# A helical minibinder against a DUF4920 domain-containing protein

The starting design was a 90-residue minibinder that lay against a DUF4920 domain-containing protein from Verrucomicrobiota, using its first and third helices.

Target sequence: MRITLLLPLCLFLVTGCHHAPRNVLGKPPRGPQYSILSIKAGTTPPQVCLRGVMIEKCPVAGCWFRLRDSTGVIKVDTKAAGFVVVNVPVQQTLTVAGKVALDGDDVVIQASGIRY

Starting design: DIEDELRFAFRIQRATLKSEARELEEEIRRDDEGSEKKRKKLAIVRMGLIFLDEMFEEFERIADEDDEELEELKKKLKAFYITLQIILAA

Backbone model:
């Protein structure tokens, strides 16, 4: 009777499941999400999260990409955060956290991190 | 600080509209035929820049005053931009 209770416990230890956190570059994105339209209206907080599809990326170093949501397209710069998106495929849906900034007349997100 | 937030909002919207105007100008230059719709959009964007400059002059007149007036102007600025983009999408 006592031996039967120990066998089920051993089976739980054999099935090792782990979450692979390799889908994050830079700081994990946290916070409320905003649309590209709202960001380009200039009325969001300086630090934002947003979600969209990567439609284009720098072919050389992967230090920038373009993100599309239902409301528009925005450039995301990854240089300051010290990561590149070389291993993130185009058409990937991802979440970006970063700071709203200007590069000349271009509204950009200076990314702190992404999750994909 | 609402004044800094609003100054940044004006900066963002101005940059966006200038970039949109530049893109339309380039598209018209590349494809003169069938550019009637794009020339209308360009005129609307340029009118939007004029209105944005007028709203910025109002901002400067009230910038040291009550935060409540600045919050109301921020709402107007957001509504202006969204309305303009709806018009441009039609």
């Amino acid at each position: 009777m006592r031996i039967t209770l120990l066998l089920p416990l051993c089976l739980f230890l054999v099935t090792g499941c782990h979450h692979a956190p390799r889908n994050v570059l830079g700081k994990p994105p946290r916070g409320p999400q905003y649309s590209i339209l709202s960001i380009k209206a200039g009325t969001t907080p300086p630090q934002v999260c947003l979600r969209g599809v990567m439609i284009e990326k720098c072919p050389v170093a992967g230090c920038w990409f373009r993100l599309r949501d239902s409301t528009g397209v925005i450039k995301v710069d990854t240089k300051a955060a010290g990561f590149v998106v070389v291993n993130v495929p185009v058409q990937q849906t991802l979440t970006v956290a970063g700071k709203v900034a200007l590069d000349g007349d271009d509204v950009v997100i200076q990314a702190s991190g992404i999750r994909y | 600080d609402i004044e800094d937030e609003l100054r940044f909002a004006f900066r963002i919207q101005r940059a966006t509209l200038k970039s949109e105007a530049r893109e339309l100008e380039e598209e018209i230059r590349r494809d003169d035929e069938g550019s009637e719709k794009k020339r209308k959009k360009l005129a609307i964007v340029r009118m939007g820049l004029i209105f944005l400059d007028e709203m910025f002059e109002e901002f400067e007149r009230i910038a040291d005053e009550d935060d409540e007036e600045l919050e109301e102007l921020k709402k107007k600025l957001k509504a202006f931009y969204i309305t303009l983009q709806i018009i441009l999408a039609a």

Along binder helix 1, Phe8, Arg11 and Ile12 covered the target's strand residues Val100, Leu102 and Val107. Ala9, Ile12, Gln13 and Thr16 met the target's Lys40–Gly42 stretch, while Ala15, Lys18 and Arg22 faced its loop residue Asp105. From helix 3, Tyr81 and Gln85 rested on the short target helix containing Leu37, and Lys74 and Lys78 reached target Thr43.

All structures and binding outcomes here were computed, not measured. Each design was made from, and compared with, the best one so far, called the parent sequence.

## Helix 1 and the target's strands

The first design carried R11Q, and its predicted binding was about level with the parent sequence. Arg11 had lain against target Leu102, which the shorter glutamine only grazed. That contact apparently contributed little, and the arginine stayed.

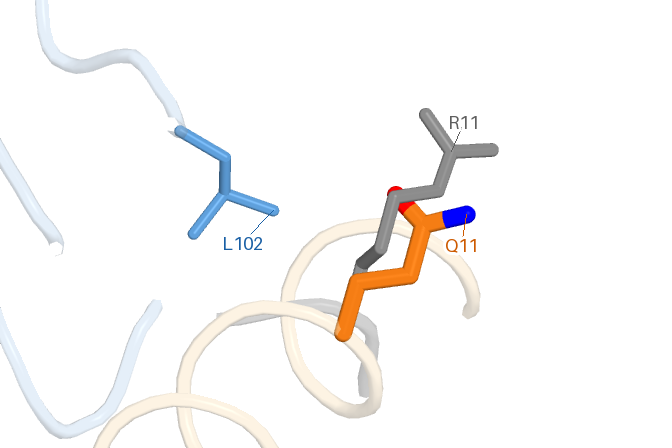
R11Q beside target Leu102, with the old side chain gray, the new one orange and target residues blue. Only one of the repeated predictions is pictured each time, with dashes for its possible hydrogen bonds; a bond that most other predictions lack is treated as absent in the text.

With I12M and Y81E together, the modelled interaction was essentially unaffected. Met12 kept isoleucine's contacts with target Gly42, Leu102 and Val107 but not Lys40. On helix 3, Glu81 held only target Ala41, giving up Leu37 and Lys40. Other contacts shifted, including a new hydrogen bond from binder Ser19 to target Asp106, so gains may have offset losses. Neither mutation was kept.

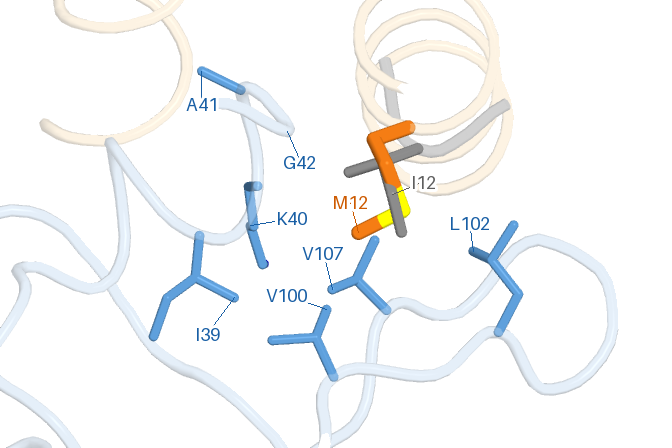
I12M among target Lys40, Gly42, Val100, Leu102 and Val107.

When I12L was applied, binding was predicted to strengthen. The side chain left target Lys40 and Gly42 and picked up Val100, while keeping Leu102 and Val107. Leucine branches farther from the backbone than isoleucine, which probably let it sit more squarely on this hydrophobic patch, and it also suits a helix well. This design became the parent sequence.

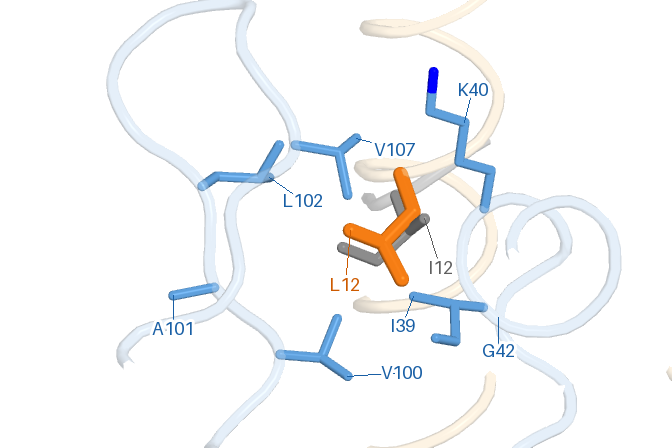
I12L with target Lys40, Gly42, Val100, Leu102 and Val107.

In the modelled complex, L12H bound far less favorably than the parent sequence. Leucine had nestled against target Val100, Leu102 and Val107, but with histidine no reliable binding pose emerged. A rigid, polar ring is probably a poor match for aliphatic side chains that offer it no hydrogen-bonding partner.

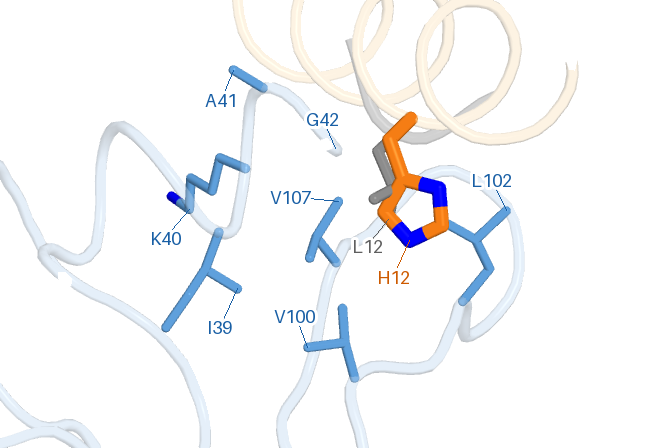
L12H with target Val100, Leu102, Val107 and the Ile39–Gly42 stretch.

## The face of helix 1 and its neighbor, helix 3

Pairing A9Q with A15P gave a large predicted loss in binding. These helix 1 alanines had touched target Gly42 and Asp105, respectively, and the variant could not be placed with confidence. Glutamine adds bulk and proline interrupts a helix's backbone hydrogen bonds, but this design could not separate the two effects.

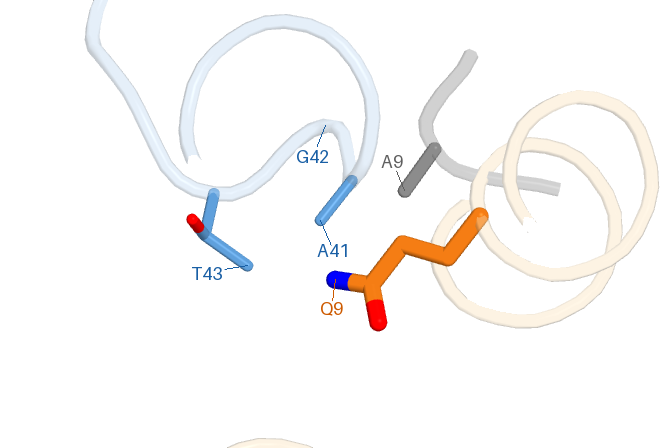
A9Q near target Ala41, Gly42 and Thr43.

With L12E and Q85W, the computed interaction suffered badly. No dependable pose remained to compare with Leu12 on the target's hydrophobic patch or Gln85 on its Leu37. Burying a carboxylate among valines and leucine is costly, which made Glu12 the likelier cause, although the bulky tryptophan on helix 3 was never tested alone.

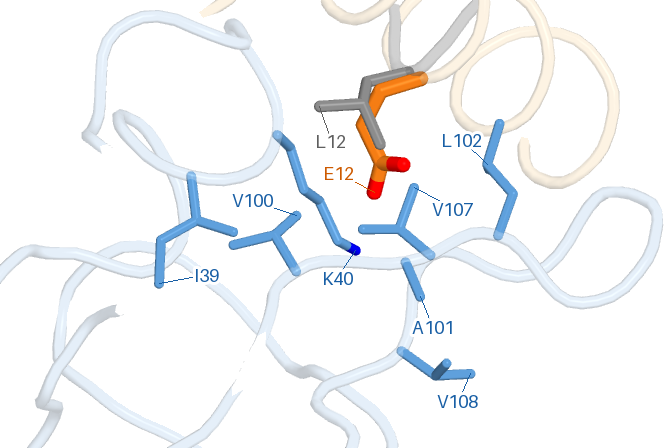
L12E laid onto the earlier design's pose, near target Val100, Leu102 and Val107.

When T16I and Y81D were combined, binding was expected to weaken sharply. Thr16 had leaned on target Lys40, and Tyr81 had spanned Leu37, Lys40 and Ala41, but the variant's placement was uncertain. Changing both neighbors of Lys40 may have been too much. Since glutamate at 81 had been tolerated alongside Met12, losing the ring was not clearly the explanation.

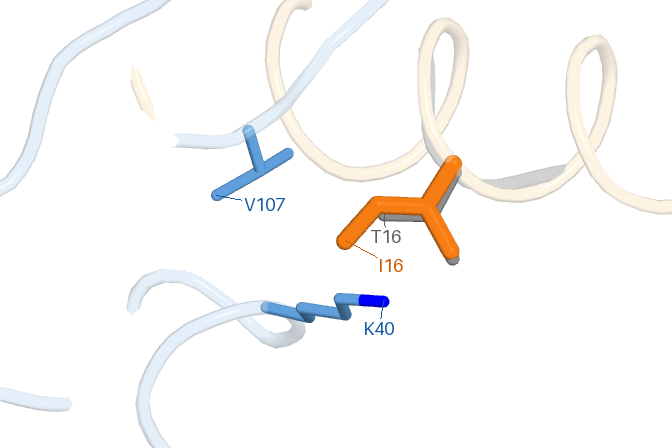
T16I laid onto the earlier design's pose, beside target Lys40 and Val107.

The design with A15K and Y81F was modelled as binding much less favorably. Phe81 preserved the tyrosine's contacts, and binder Ile82 came onto target Leu37. Lys15 reached target Leu102 and formed a salt bridge with Asp105, but the bridge that binder Lys18 made there in the parent sequence disappeared. The new lysine may simply have displaced an existing partner, though a cost from the missing tyrosine hydroxyl could not be excluded.

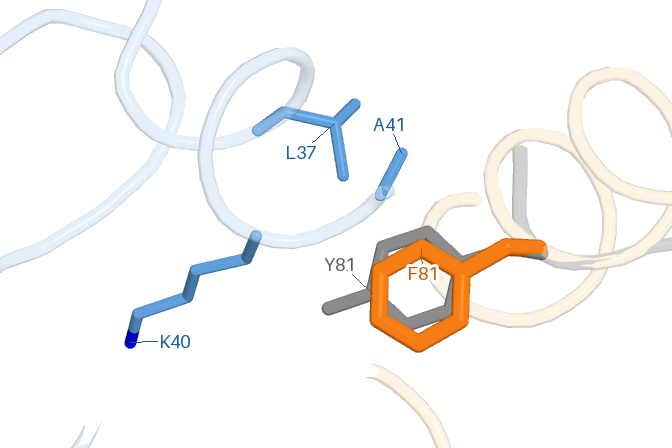
Y81F against target Leu37, Lys40 and Ala41.

For L12Y with Q13E, predicted binding fell far below the parent sequence, and no convincing pose was found. Tyrosine may have been too large for leucine's place on the hydrophobic patch. Gln13 had hydrogen-bonded to the backbone of target Ala41, and glutamate lacks its amide donor. Either mutation could have been responsible.

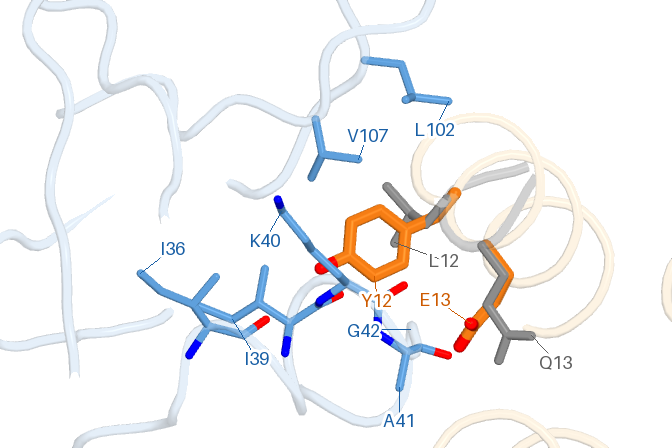
L12Y and Q13E laid onto the earlier design's pose, near target Lys40, Ala41, Leu102 and Val107.

## Contacts around the hydrophobic patch

With R11F and Q85M, the predicted interaction was largely unchanged. Phe11 made only glancing contact with target Leu102, much as glutamine had, and Met85 took over Gln85's contact with Leu37. Greater hydrophobicity at these two positions brought no evident net reward, so neither mutation was retained.

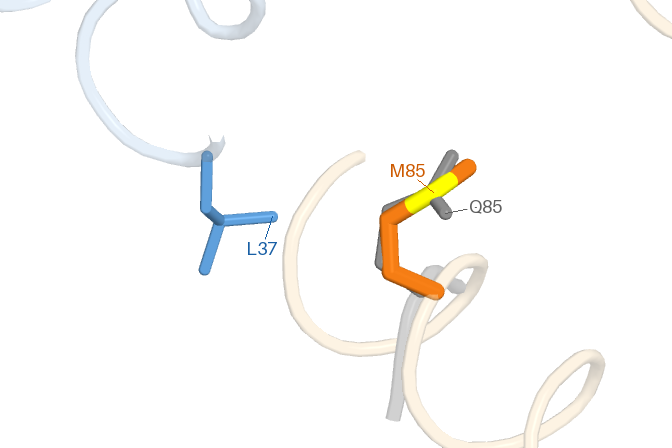
Q85M beside target Leu37.

When Q13N and K78E were applied, binding was expected to persist at about the same level. The shorter Asn13 lost the hydrogen bond to target Ala41 and merely brushed the Lys40–Gly42 stretch. On helix 3, Glu78 still touched target Thr43 despite the reversed charge, and Ile82 replaced Tyr81 on target Leu37. The hydrogen bond thus seemed dispensable, at least in this combination. The parent sequence stayed.

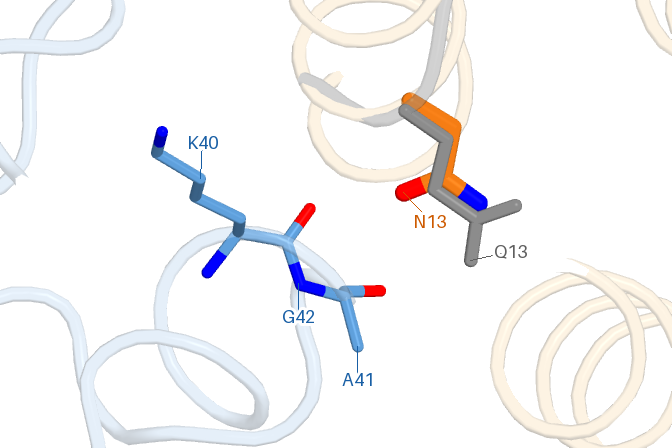
Q13N near target Lys40, Ala41 and Gly42.

Modelled on its own, A15P bound far less favorably. Proline kept alanine's contact with target Asp105 and added Leu102, and a few other contacts appeared, including Ser19's hydrogen bond to target Asp106. However, binder Arg11 left Leu102 and Lys18 lost its salt bridge to Asp105, as it had with Lys15. Proline probably distorted helix 1, and could by itself have accounted for the earlier loss with A9Q.

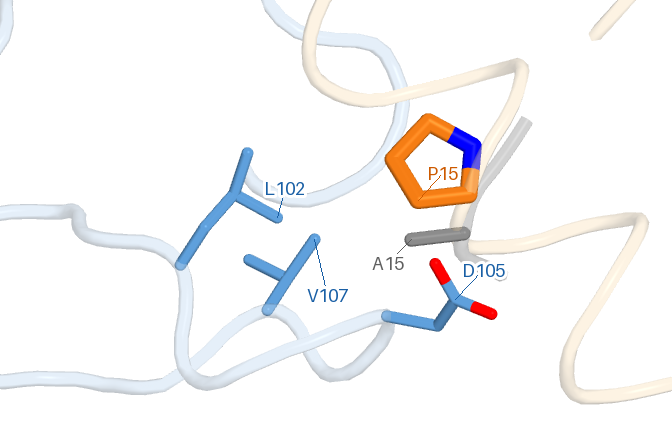
A15P with target Leu102, Asp105 and Val107.

## Along the target's Ala41–Thr43 stretch

Combining E5H with K74A gave a predicted gain over the parent sequence. Neither Glu5 nor, by this stage, Lys74 held a persistent contact with the target. His5, near the start of helix 1, formed a hydrogen bond to the backbone of target Gly42, while Ala74 on helix 3 remained out of contact. The new bond was the plausible source of the gain, though neither mutation was isolated. Both entered the parent sequence.

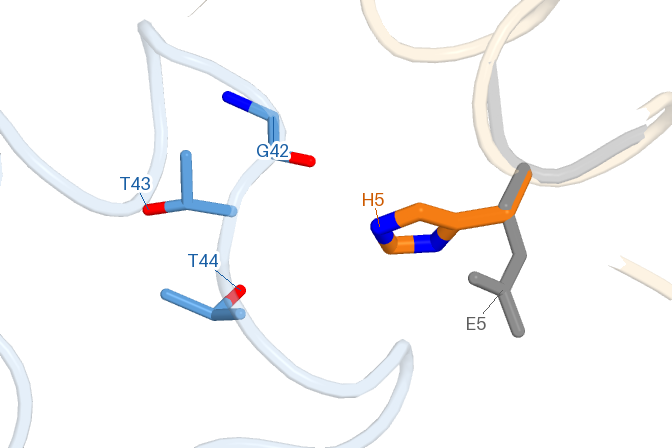
E5H near target Gly42, Thr43 and Thr44.

With A9F and R22Y, the modelled interaction suffered heavily and the pose became unreliable. Ala9 had sat against target Gly42, where a phenyl ring may not fit. Farther along helix 1, Arg22 had formed a salt bridge with target Asp105 that neutral tyrosine cannot replace. Both mutations could have contributed.

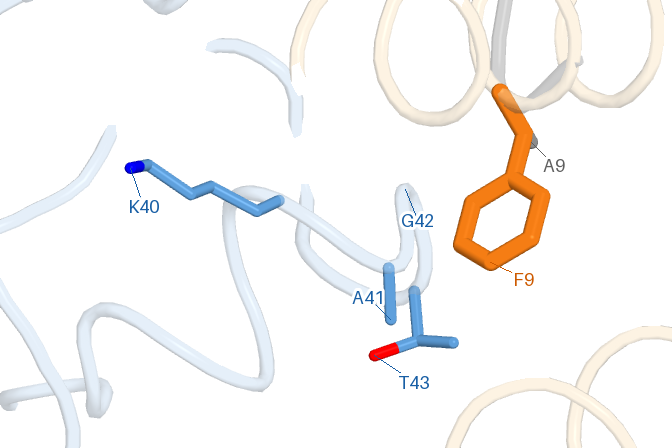
A9F laid onto the earlier design's pose, near target Lys40, Ala41, Gly42 and Thr43.

When A9Q was applied alone, binding was predicted to weaken, though less drastically than in its earlier pairing with proline. Gln9 kept the contact with target Gly42 and even added a hydrogen bond to the Ala41 backbone, so the contacts did not explain the loss. A small side chain may simply let the helix approach this loop more comfortably.

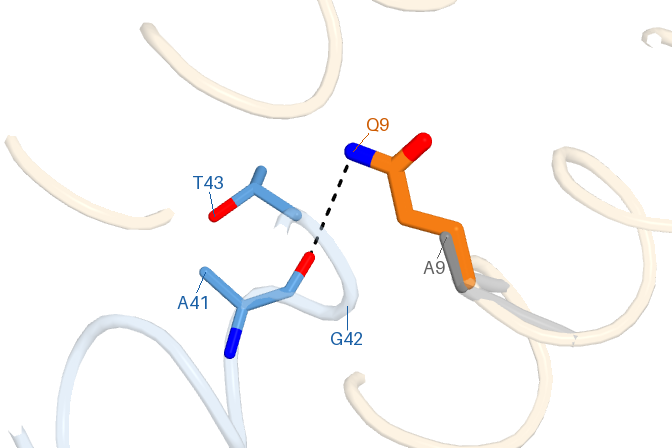
A9Q beside target Ala41, Gly42 and Thr43.

In the models, L12A with Q13N bound far less favorably than the parent sequence, with no trustworthy pose. Alanine is too short to cover target Val100, Leu102 and Val107 as leucine had. Asn13 had earlier been tolerated despite losing the Ala41 hydrogen bond, which pointed toward position 12, although the backgrounds differed.

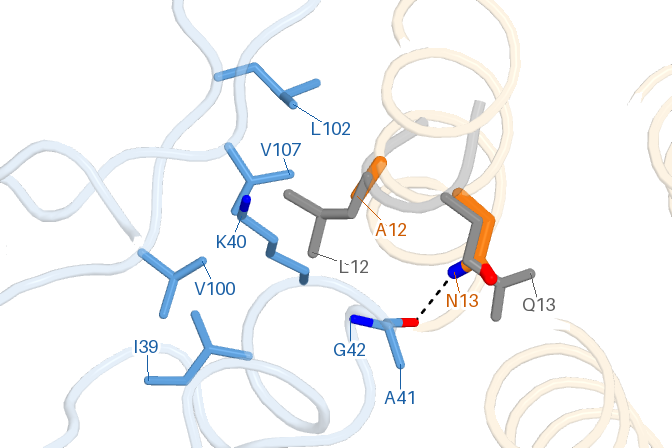
L12A and Q13N with target Ala41, Gly42, Val100, Leu102 and Val107.

## What the target wants from a binder

The best design overall carried E5H, I12L and K74A. It was predicted to bind far better than the starting design, with a confidently modelled interface.

Final design: DIEDHLRFAFRLQRATLKSEARELEEEIRRDDEGSEKKRKKLAIVRMGLIFLDEMFEEFERIADEDDEELEELAKKLKAFYITLQIILAA

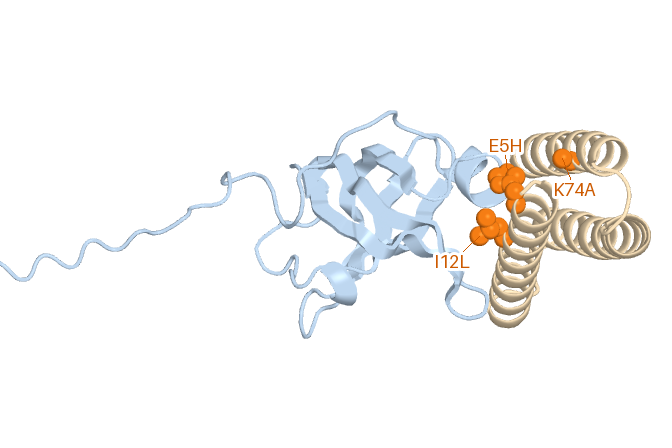
The final complex, with the target pale blue, the binder pale orange and side chains that differ from the start as orange spheres.

Above all, the predictions favored a medium-sized aliphatic side chain at binder position 12, over target Val100, Leu102 and Val107, with Phe8 alongside. Leucine did best, and isoleucine and methionine were workable. Every design with a polar, charged, aromatic or very small residue there fared much worse, though only histidine was tested alone.

Around that anchor, the models favored alanine at 9 and 15, where helix 1 passed target Gly42 and Asp105. They also favored keeping basic Lys18 and Arg22 opposite Asp105, and histidine at 5, introduced with Ala74, within hydrogen-bonding reach of the Gly42 backbone. Thr16 and Tyr81 remained against target Lys40, with their individual importance unresolved, while positions 11, 13, 78 and 85 tolerated some substitutions without benefit.

The predictions argued against proline within helix 1, larger side chains at 9 or 15, and new polar contacts gained at the expense of the existing fit.